Nanobody mutations against an SH3b domain-containing protein

The starting design is a nanobody modelled against an SH3b domain-containing protein. The structures and binding effects described here, however plausible, are only predictions, and none has been measured.

Target sequence: MKKLAIDMADIEVRKNLIHNTESGWYPTVNEDGENVLVMLDKGKGMDVRTEQSNGWIRVDSYDEDGYFEGDSFDGRWNK

Starting nanobody sequence: QVQLVESGGGLAKPGGSLRLSCVATGTIGRILRMGWYRQAPGKDRELVAEIKSNGNINYADSVKGRFTISRDDAKNAVYLQMSDLKSEDTAVYYCNIRSSEETEKYYRRETYWGQGTRVTVSS

Structure prediction before any mutation:
Amino acid sequence: MKKLAIDMADIEVRKNLIHNTESGWYPTVNEDGENVLVMLDKGKGMDVRTEQSNGWIRVDSYDEDGYFEGDSFDGRWNK
Amino acid sequence: QVQLVESGGGLAKPGGSLRLSCVATGTIGRILRMGWYRQAPGKDRELVAEIKSNGNINYADSVKGRFTISRDDAKNAVYLQMSDLKSEDTAVYYCNIRSSEETEKYYRRETYWGQGTRVTVSS
């Protein structure tokens, strides 16, 4: 899990994660201190869910080579 | 259960046009990529065109400038406008859709294939 706190903007990091990490859900924290959930299907891709500082939940999707495929926004997560 | 319903194939003359359609029915998660592959007799299946949910499009070199892919997210549909058809375009064309599927218990990437629609280009 601690390795998933590394900067996710690097395509090579995402590609390595997708191919070398078992499928599953991996909570981590990004550079801005926001809670992140990496949902990974080994060899096939991942979705990265971020509880943004502005109160929105964003999901970013990456293909098997680490390239961005699209995003979506969920409602506010306010606790 | 997800079904891909393909249509629009058939017989065309060289230089002609066809429009392929593929609609996903049933309960499907977030569609991340839609595309068309083709397979000619005795050859490997090859990518023709694909479009990602972020709008990025890739074409095989052999169809660039002649084929146009588009998607309609409201209908869960993908289309292939085929123009300036050549005999080399003769193949079975398969719709391909890739999604992310999520429940409270699991996350999975799924790939769905259509049954194929035949395109024949001959004089």
């Amino acid at each position: 899990m601690k390795k998933l706190a590394i900067d996710m903007a690097d395509i090579e990091v995402r590609k390595n994660l997708i191919h070398n990490t078992e499928s599953g859900w991996y909570p981590t924290v990004n550079e801005d201190g926001e809670n992140v959930l990496v949902m990974l299907d080994k060899g096939k891709g991942m979705d990265v869910r971020t509880e943004q500082s502005n109160g929105w939940i964003r999901v970013d999707s990456y293909d098997e080579d680490g390239y961005f495929e699209g995003d979506s926004f969920d409602g506010r997560w306010n606790k | 259960q997800v079904q891909l319903v393909e249509s629009g194939g058939g017989l065309a003359k060289p230089g002609g046009s066809l429009r392929l359609s593929c609609v996903a029915t049933g309960t499907i998660g977030r569609i991340l990529r839609m595309g068309w592959y083709r397979q000619a007799p005795g050859k490997d299946r090859e990518l023709v065109a694909e479009i990602k949910s972020n709008g990025n499009i890739n074409y095989a070199d052999s169809v660039k400038g002649r084929f146009t892919i588009s998607r309609d997210d409201a209908k869960n549909a993908v289309y292939l406008q085929m123009s300036d058809l050549k005999s080399e375009d003769t193949a079975v064309y398969y719709c391909n859709i890739r999604s992310s599927e999520e429940t409270e218990k699991y996350y999975r990437r799924e790939t769905y294939w259509g049954q194929g629609t035949r395109v024949t280009v001959s004089s």

Residues are numbered sequentially along each chain, without antibody conventions. The binder sits on a largely acidic face of strands and loops. Its CDR1 pairs Arg30 with the target's Asp47, and Arg33 with the target's Asp63, Glu64 and Glu69. CDR2 runs alongside the target's Glu69, while CDR3 lays Tyr107 and Arg109 across the strands. Each candidate carries mutations in the binder and is compared with the incumbent, the best design so far.

How is binding classified (increased, decreased or unchanged) with valine in place of Lys52, arginine for Ser53, leucine for Arg98 and serine for Arg109?

Result: Greatly decreased, by prediction. The candidate cannot be placed reliably. It removes three positive side chains that paired with the target's Asp47, Asp63, Glu64 and Glu69, a likely cause, though no single mutation can be blamed.

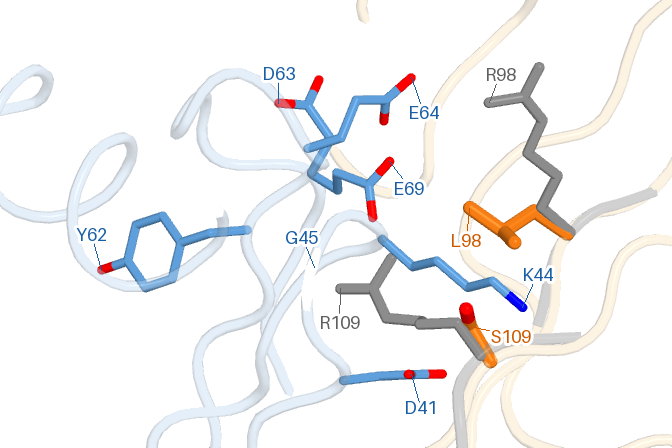
Serine for Arg109 and leucine for Arg98, overlaid on the earlier pose near target Asp41, Glu64 and Glu69, with old side chains gray, new ones orange and target residues blue. Each close-up shows one of several predicted models, with close polar atoms joined by dashes; the text counts only contacts that most of the models share.

Does the binder hold more tightly or loosely with histidine in place of both Arg33 and Lys52, serine for Asn54 and lysine for Tyr107?

Result: Far more loosely, the prediction says. No dependable pose emerges. Mostly neutral histidines would poorly replace the salt bridges to the target's acids, and lysine lacks the ring that covered its Met39 and Leu40.

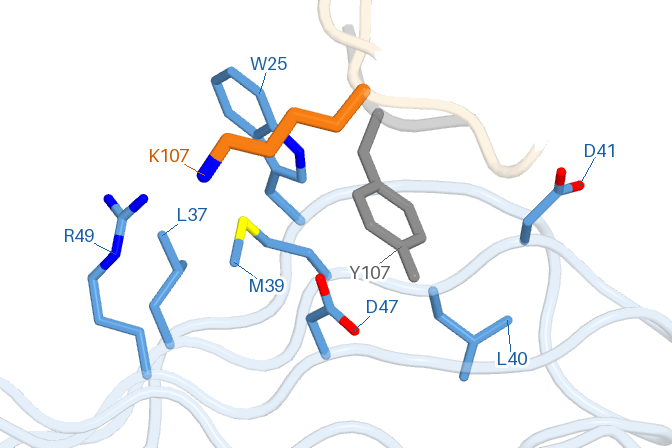
Lysine for Tyr107, overlaid on the earlier pose near target Met39, Leu40 and Asp47.

Does arginine in place of Ser100, in CDR3, favour or disfavour binding?

Result: It disfavours predicted binding. Serine hydrogen-bonded to the target's Asp47, and the candidate's placement is uncertain. Arginine complements that acid in charge but may be too long.

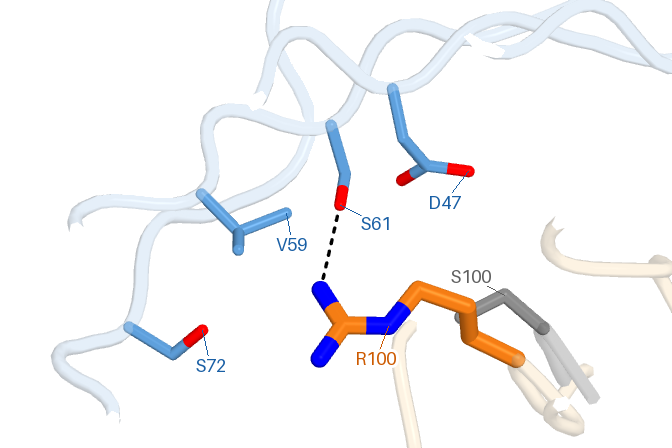
Arginine for Ser100 near target Asp47, Ser61 and Ser72.

True or false: threonine in place of Ser100 would cost some binding?

Result: True, binding is predicted to fall. Threonine keeps a hydroxyl that could reach the target's Asp47, yet the pose is unreliable. Even one added methyl group may crowd this spot.

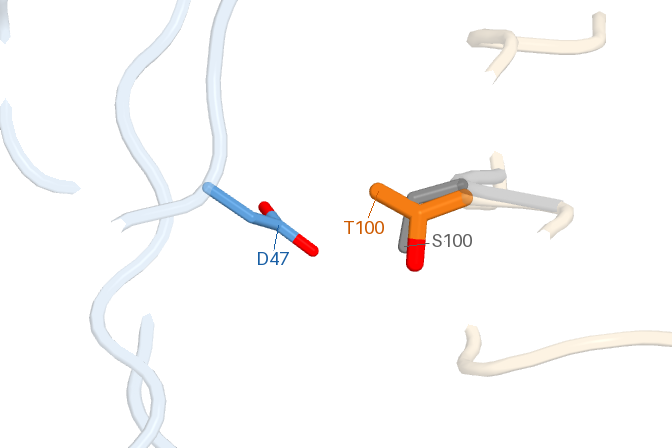
Threonine for Ser100 beside target Asp47.

Would phenylalanine in place of Ser100 be a gain or a loss?

Result: A large predicted loss. Again no arrangement is trustworthy. The ring adds bulk and cannot replace the hydrogen bond to the target's Asp47.

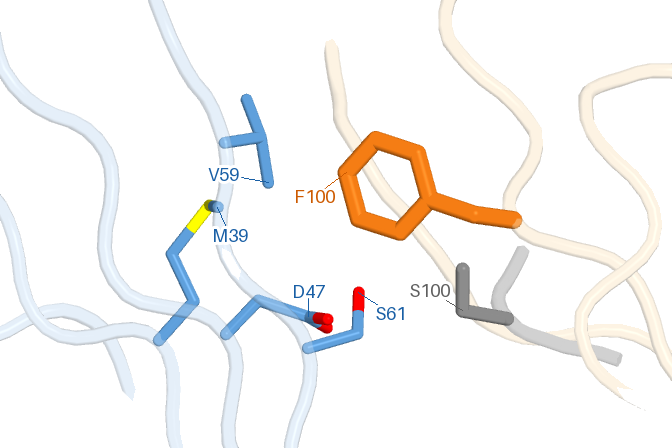
Phenylalanine for Ser100 near target Met39, Asp47 and Val59.

Is binding affected by proline in place of Arg33, valine for both Ser53 and Arg109, and phenylalanine for Tyr106?

Result: It seems so: modelled binding weakens greatly. The candidate finds no convincing pose. The two arginines bridged to four target acids, so their removal is a plausible, though unisolated, cause.

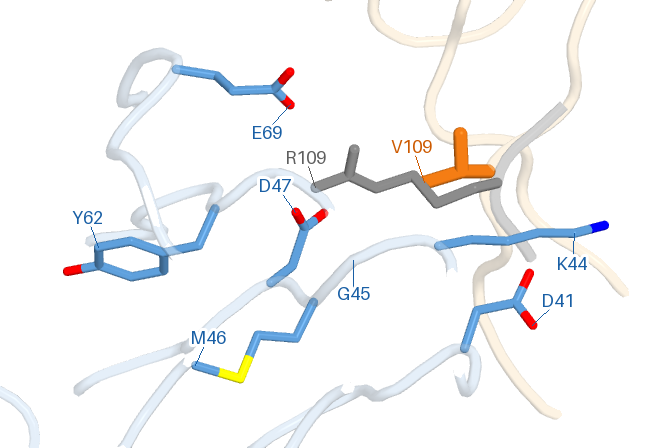
Valine for Arg109, overlaid on the earlier pose near target Asp41, Asp47 and Glu69.

Does alanine in place of Glu102, in CDR3, leave binding increased, decreased or unchanged?

Result: Increased, by prediction, and this candidate becomes the incumbent. Glutamate touched the target's Met39 and paired with its Arg49. Alanine instead rests on the target's Trp77 and bonds through its backbone to Asn78, while the binder's Glu104 also reaches Trp77. A smaller, uncharged residue may let the loop settle better.

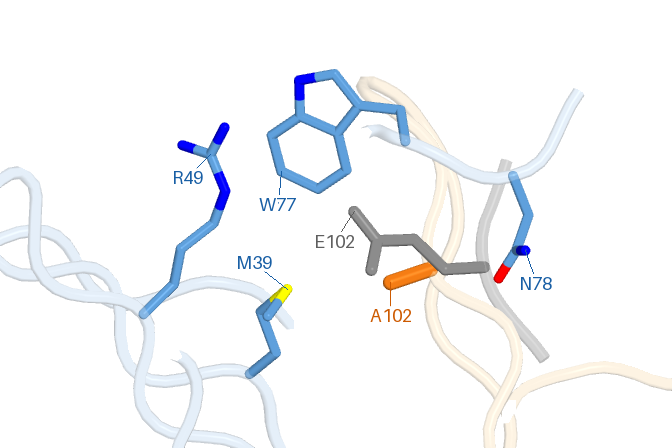
Alanine for Glu102 among target Met39, Arg49, Trp77 and Asn78.

Is binding tighter or looser with arginine in place of both Leu32 and Asn54, glycine for Ser53 and serine for Thr103?

Result: Much looser, as modelled. The binder's Arg32 engages the target's Asp47 and Ser61, but its Arg30 loses Ser61. Its Arg54 trades hydrogen bonds to the target's Phe68 and Glu69 for contact with Phe73. Added positive charge appears to displace existing contacts.

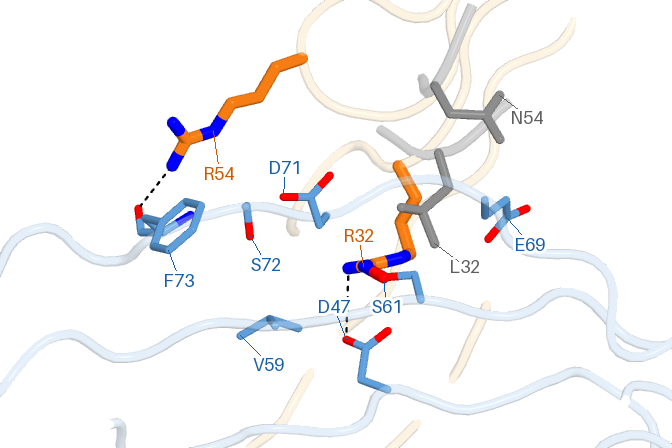
Arginines for Leu32 and Asn54 near target Asp47, Ser61, Glu69 and Phe73.

With Ala102 now present, does arginine in place of Ser100 favour or disfavour binding?

Result: It strongly disfavours predicted binding. Arginine lies against the target's Asp47 and bonds to Ser61 and Ser72, while the binder's Arg30 loses both Asp47 and Ser61. The two arginines apparently compete for one site.

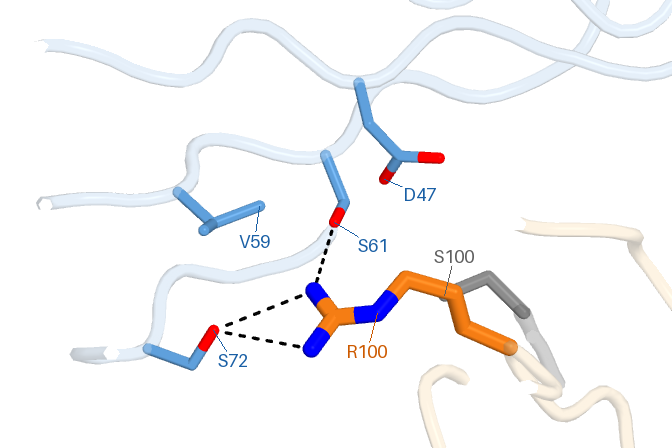
Arginine for Ser100 among target Asp47, Val59, Ser61 and Ser72.

True or false: isoleucine in place of Tyr107 would cost some binding?

Result: True, predicted binding drops. Isoleucine touches the same target residues, including Met39, Leu40 and Met46, but loses both hydrogen bonds to Asp47. Two binder salt bridges to the target's Asp63 also go. Nonpolar packing alone seems insufficient.

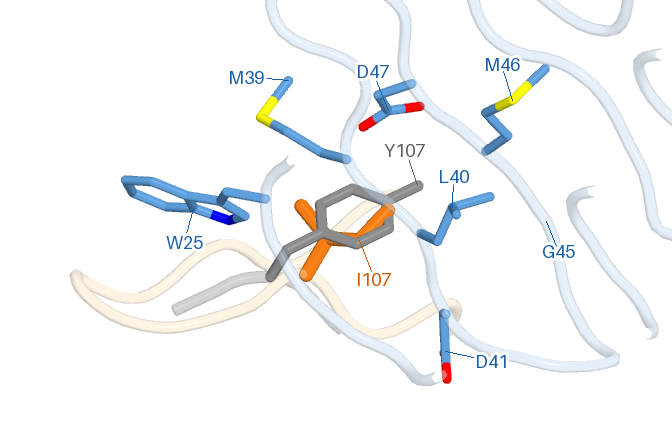
Isoleucine for Tyr107 against target Met39, Leu40, Met46 and Asp47.

Would serine in place of Asn54, glycine for Ala102, phenylalanine for Glu104 and lysine for Arg109 be a gain or a loss?

Result: A predicted loss. Phenylalanine adds contact with the target's Trp25 and Leu37, but serine and glycine make little or no contact. Lysine keeps arginine's salt bridges yet loses its hydrogen bonds to the target backbone at Met46 and Tyr62, suggesting that charge is only part of arginine's role.

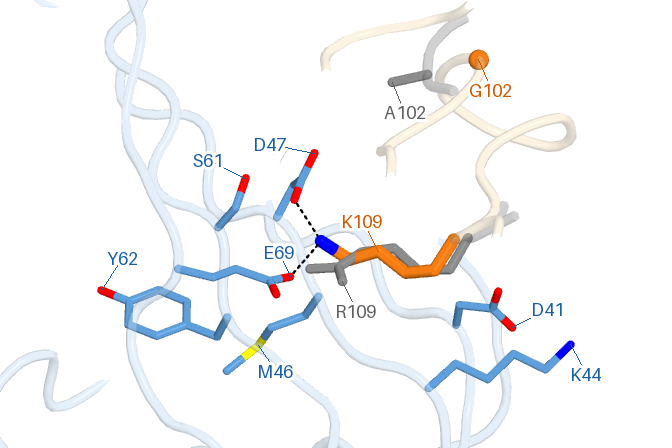
Lysine for Arg109 and glycine for Ala102, with target Met46, Asp47, Tyr62 and Glu69.

Does histidine in place of Asn54, in CDR2, affect binding?

Result: It doesn't appear to; predicted binding is about the same, and the incumbent stays. Histidine keeps the backbone bond to the target's Glu69 and still touches Phe68. A bond made by the backbone can plausibly survive a change of side chain.

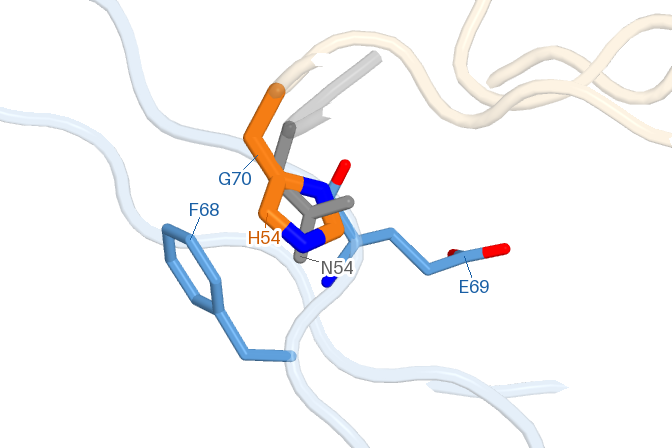
Histidine for Asn54 beside target Phe68, Glu69 and Gly70.

Is binding increased, decreased or unchanged by phenylalanine in place of Leu32, in CDR1?

Result: Sharply decreased, by prediction. Leucine nestled against the target's Ser61 and Glu69, whereas this candidate has no reliable pose. The space may not accommodate a larger residue.

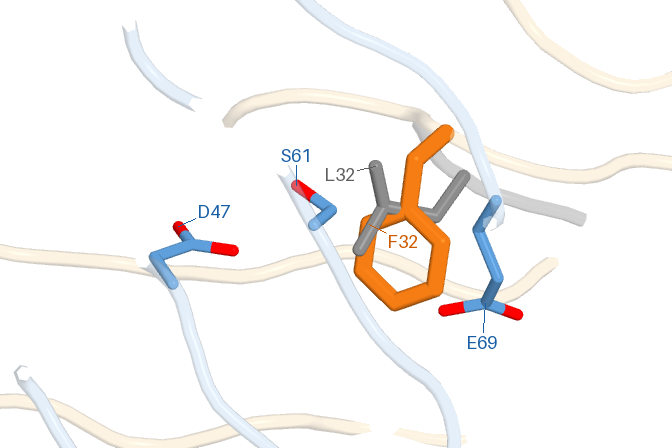
Phenylalanine for Leu32 near target Asp47, Ser61 and Glu69.

Is the hold tighter or looser with isoleucine in place of Arg30, arginine for Leu32, tyrosine for Glu101 and phenylalanine for Glu104?

Result: Far looser, in the model. The binder's Arg32 takes over Arg30's bonds to the target's Asp47 and Ser61, but isoleucine and tyrosine find no lasting partner, and its Ala102 leaves the target's Trp77 and Asn78. Relocating the charge does not appear to compensate.

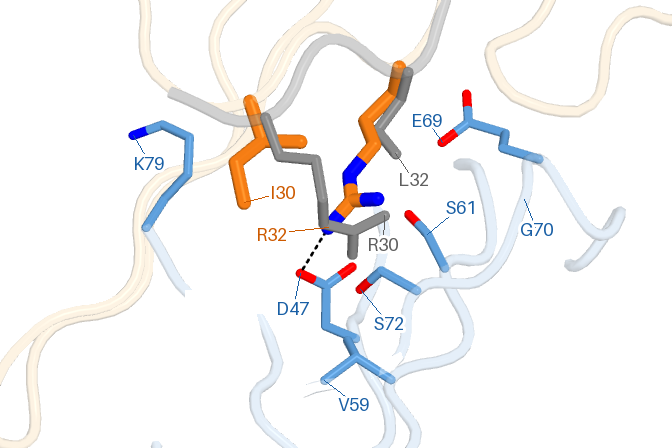
Isoleucine for Arg30 and arginine for Leu32 near target Asp47, Ser61 and Ser72.

Does glycine in place of Tyr106, in CDR3, favour or disfavour binding?

Result: It heavily disfavours predicted binding. The pose becomes uncertain, although tyrosine only grazed the target's Trp25, so contacts do not explain this. Glycine may make the loop too flexible.

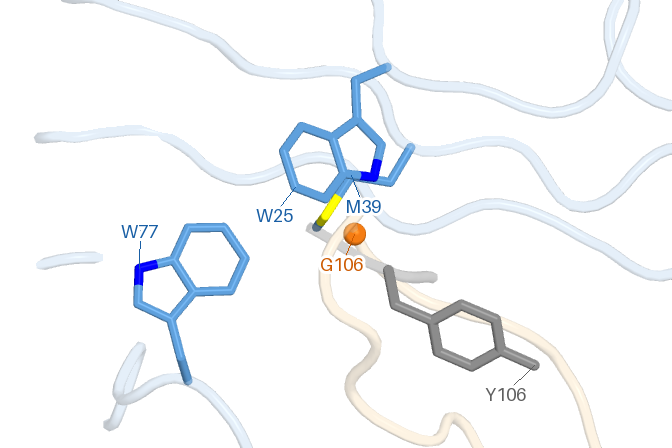
Glycine for Tyr106, overlaid on the earlier pose near target Trp25, Met39 and Trp77.

True or false: leucine in place of Ser53, in CDR2, would cost some binding?

Result: False; predicted binding improves, making this the incumbent. Leucine gives up serine's extra hydrogen bond to the target's Glu69, keeps the backbone pairing and covers Gly70. The binder's Arg30 also gains a bond to the target's Ser72. Glycine's lack of a side chain may leave room for leucine to lie close.

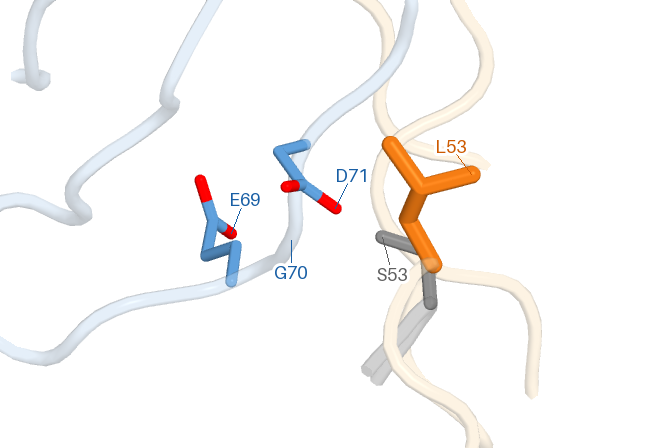
Leucine for Ser53 beside target Glu69, Gly70 and Asp71.

Would serine in place of Asn54, aspartate for Asn56, valine for Glu101 and threonine for Tyr106 be a gain or a loss?

Result: A predicted gain, and all four mutations pass into the incumbent. Serine adds a hydrogen bond to the target's Glu69 backbone, and threonine's backbone bonds to the target's Trp25. Aspartate and valine make no lasting contact. Credit cannot be divided among them.

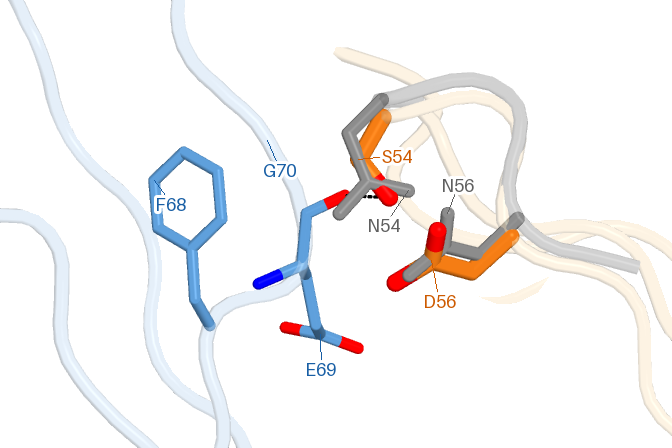
Serine for Asn54 and aspartate for Asn56, with target Phe68, Glu69 and Gly70.

Does methionine in place of Thr106 affect binding?

Result: It seems to: computed binding weakens. The backbone bond to the target's Trp25 gives way to a glancing touch. Branched threonine may hold the loop in a shape that flexible methionine does not.

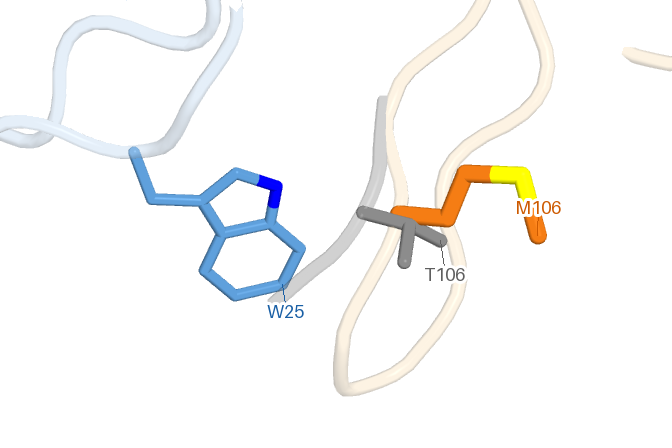
Methionine for Thr106 near target Trp25.

How is binding classified with valine in place of Thr103, glutamate for Thr106, isoleucine for Tyr107 and lysine for Arg108?

Result: Greatly decreased, by prediction. The binder's position 106 loses its bond to the target's Trp25, and position 107 its bonds to Asp47, echoing the single mutations there. Positions 103 and 108 have little contact before or after.

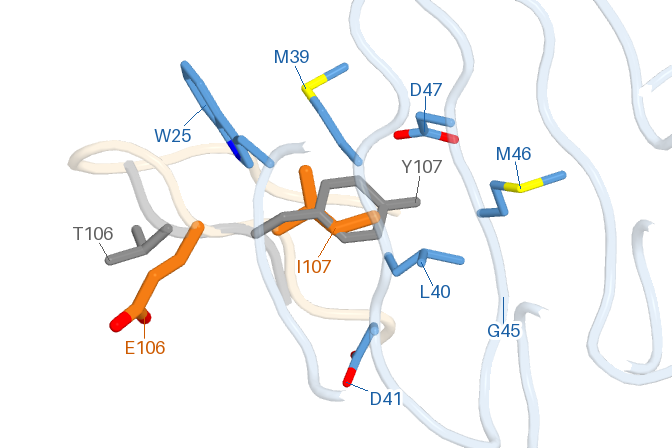
Isoleucine for Tyr107 and glutamate for Thr106 near target Trp25, Met39 and Asp47.

The best design overall carries Leu53, Ser54, Asp56, Val101, Ala102 and Thr106. It is predicted to bind far better than the start, in a confidently modelled pose.

Final nanobody sequence: QVQLVESGGGLAKPGGSLRLSCVATGTIGRILRMGWYRQAPGKDRELVAEIKLSGDINYADSVKGRFTISRDDAKNAVYLQMSDLKSEDTAVYYCNIRSSVATEKTYRRETYWGQGTRVTVSS

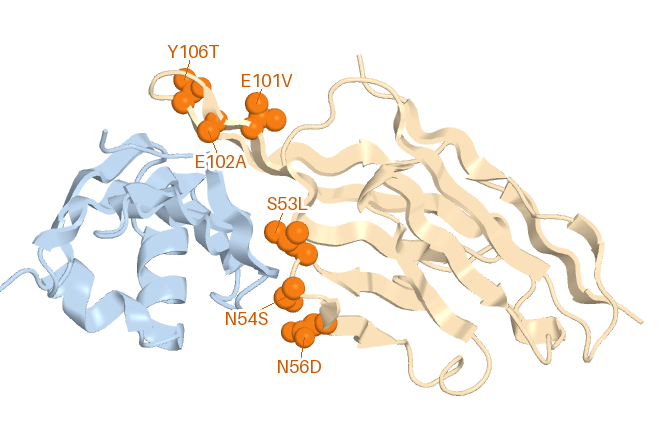
The whole final complex, with the target pale blue, the binder pale orange and side chains that differ from the start as orange spheres.

The predictions favor well-placed positive charge against this acidic target. The binder's Arg30 pairs with the target's Asp47, Arg33 with Asp63 and Glu69, Arg98 with Glu64, and Arg109 with Glu69. Every candidate replacing one of these fares worse, though always with other mutations present.

Around the target's Asp47, they favor a small serine at binder position 100 and a tyrosine at 107 that both packs and hydrogen-bonds. Along the target's Glu69 and Gly70, they favor leucines at binder positions 32 and 53 and backbone pairing from 53 and 54, the latter tolerating some variety. In CDR3, they prefer alanine to glutamate at 102 and threonine to methionine at 106.

The predictions argue against larger residues at binder positions 32 and 100, glycine at 106, isoleucine at 107, and extra arginines that compete with Arg30 for its partners.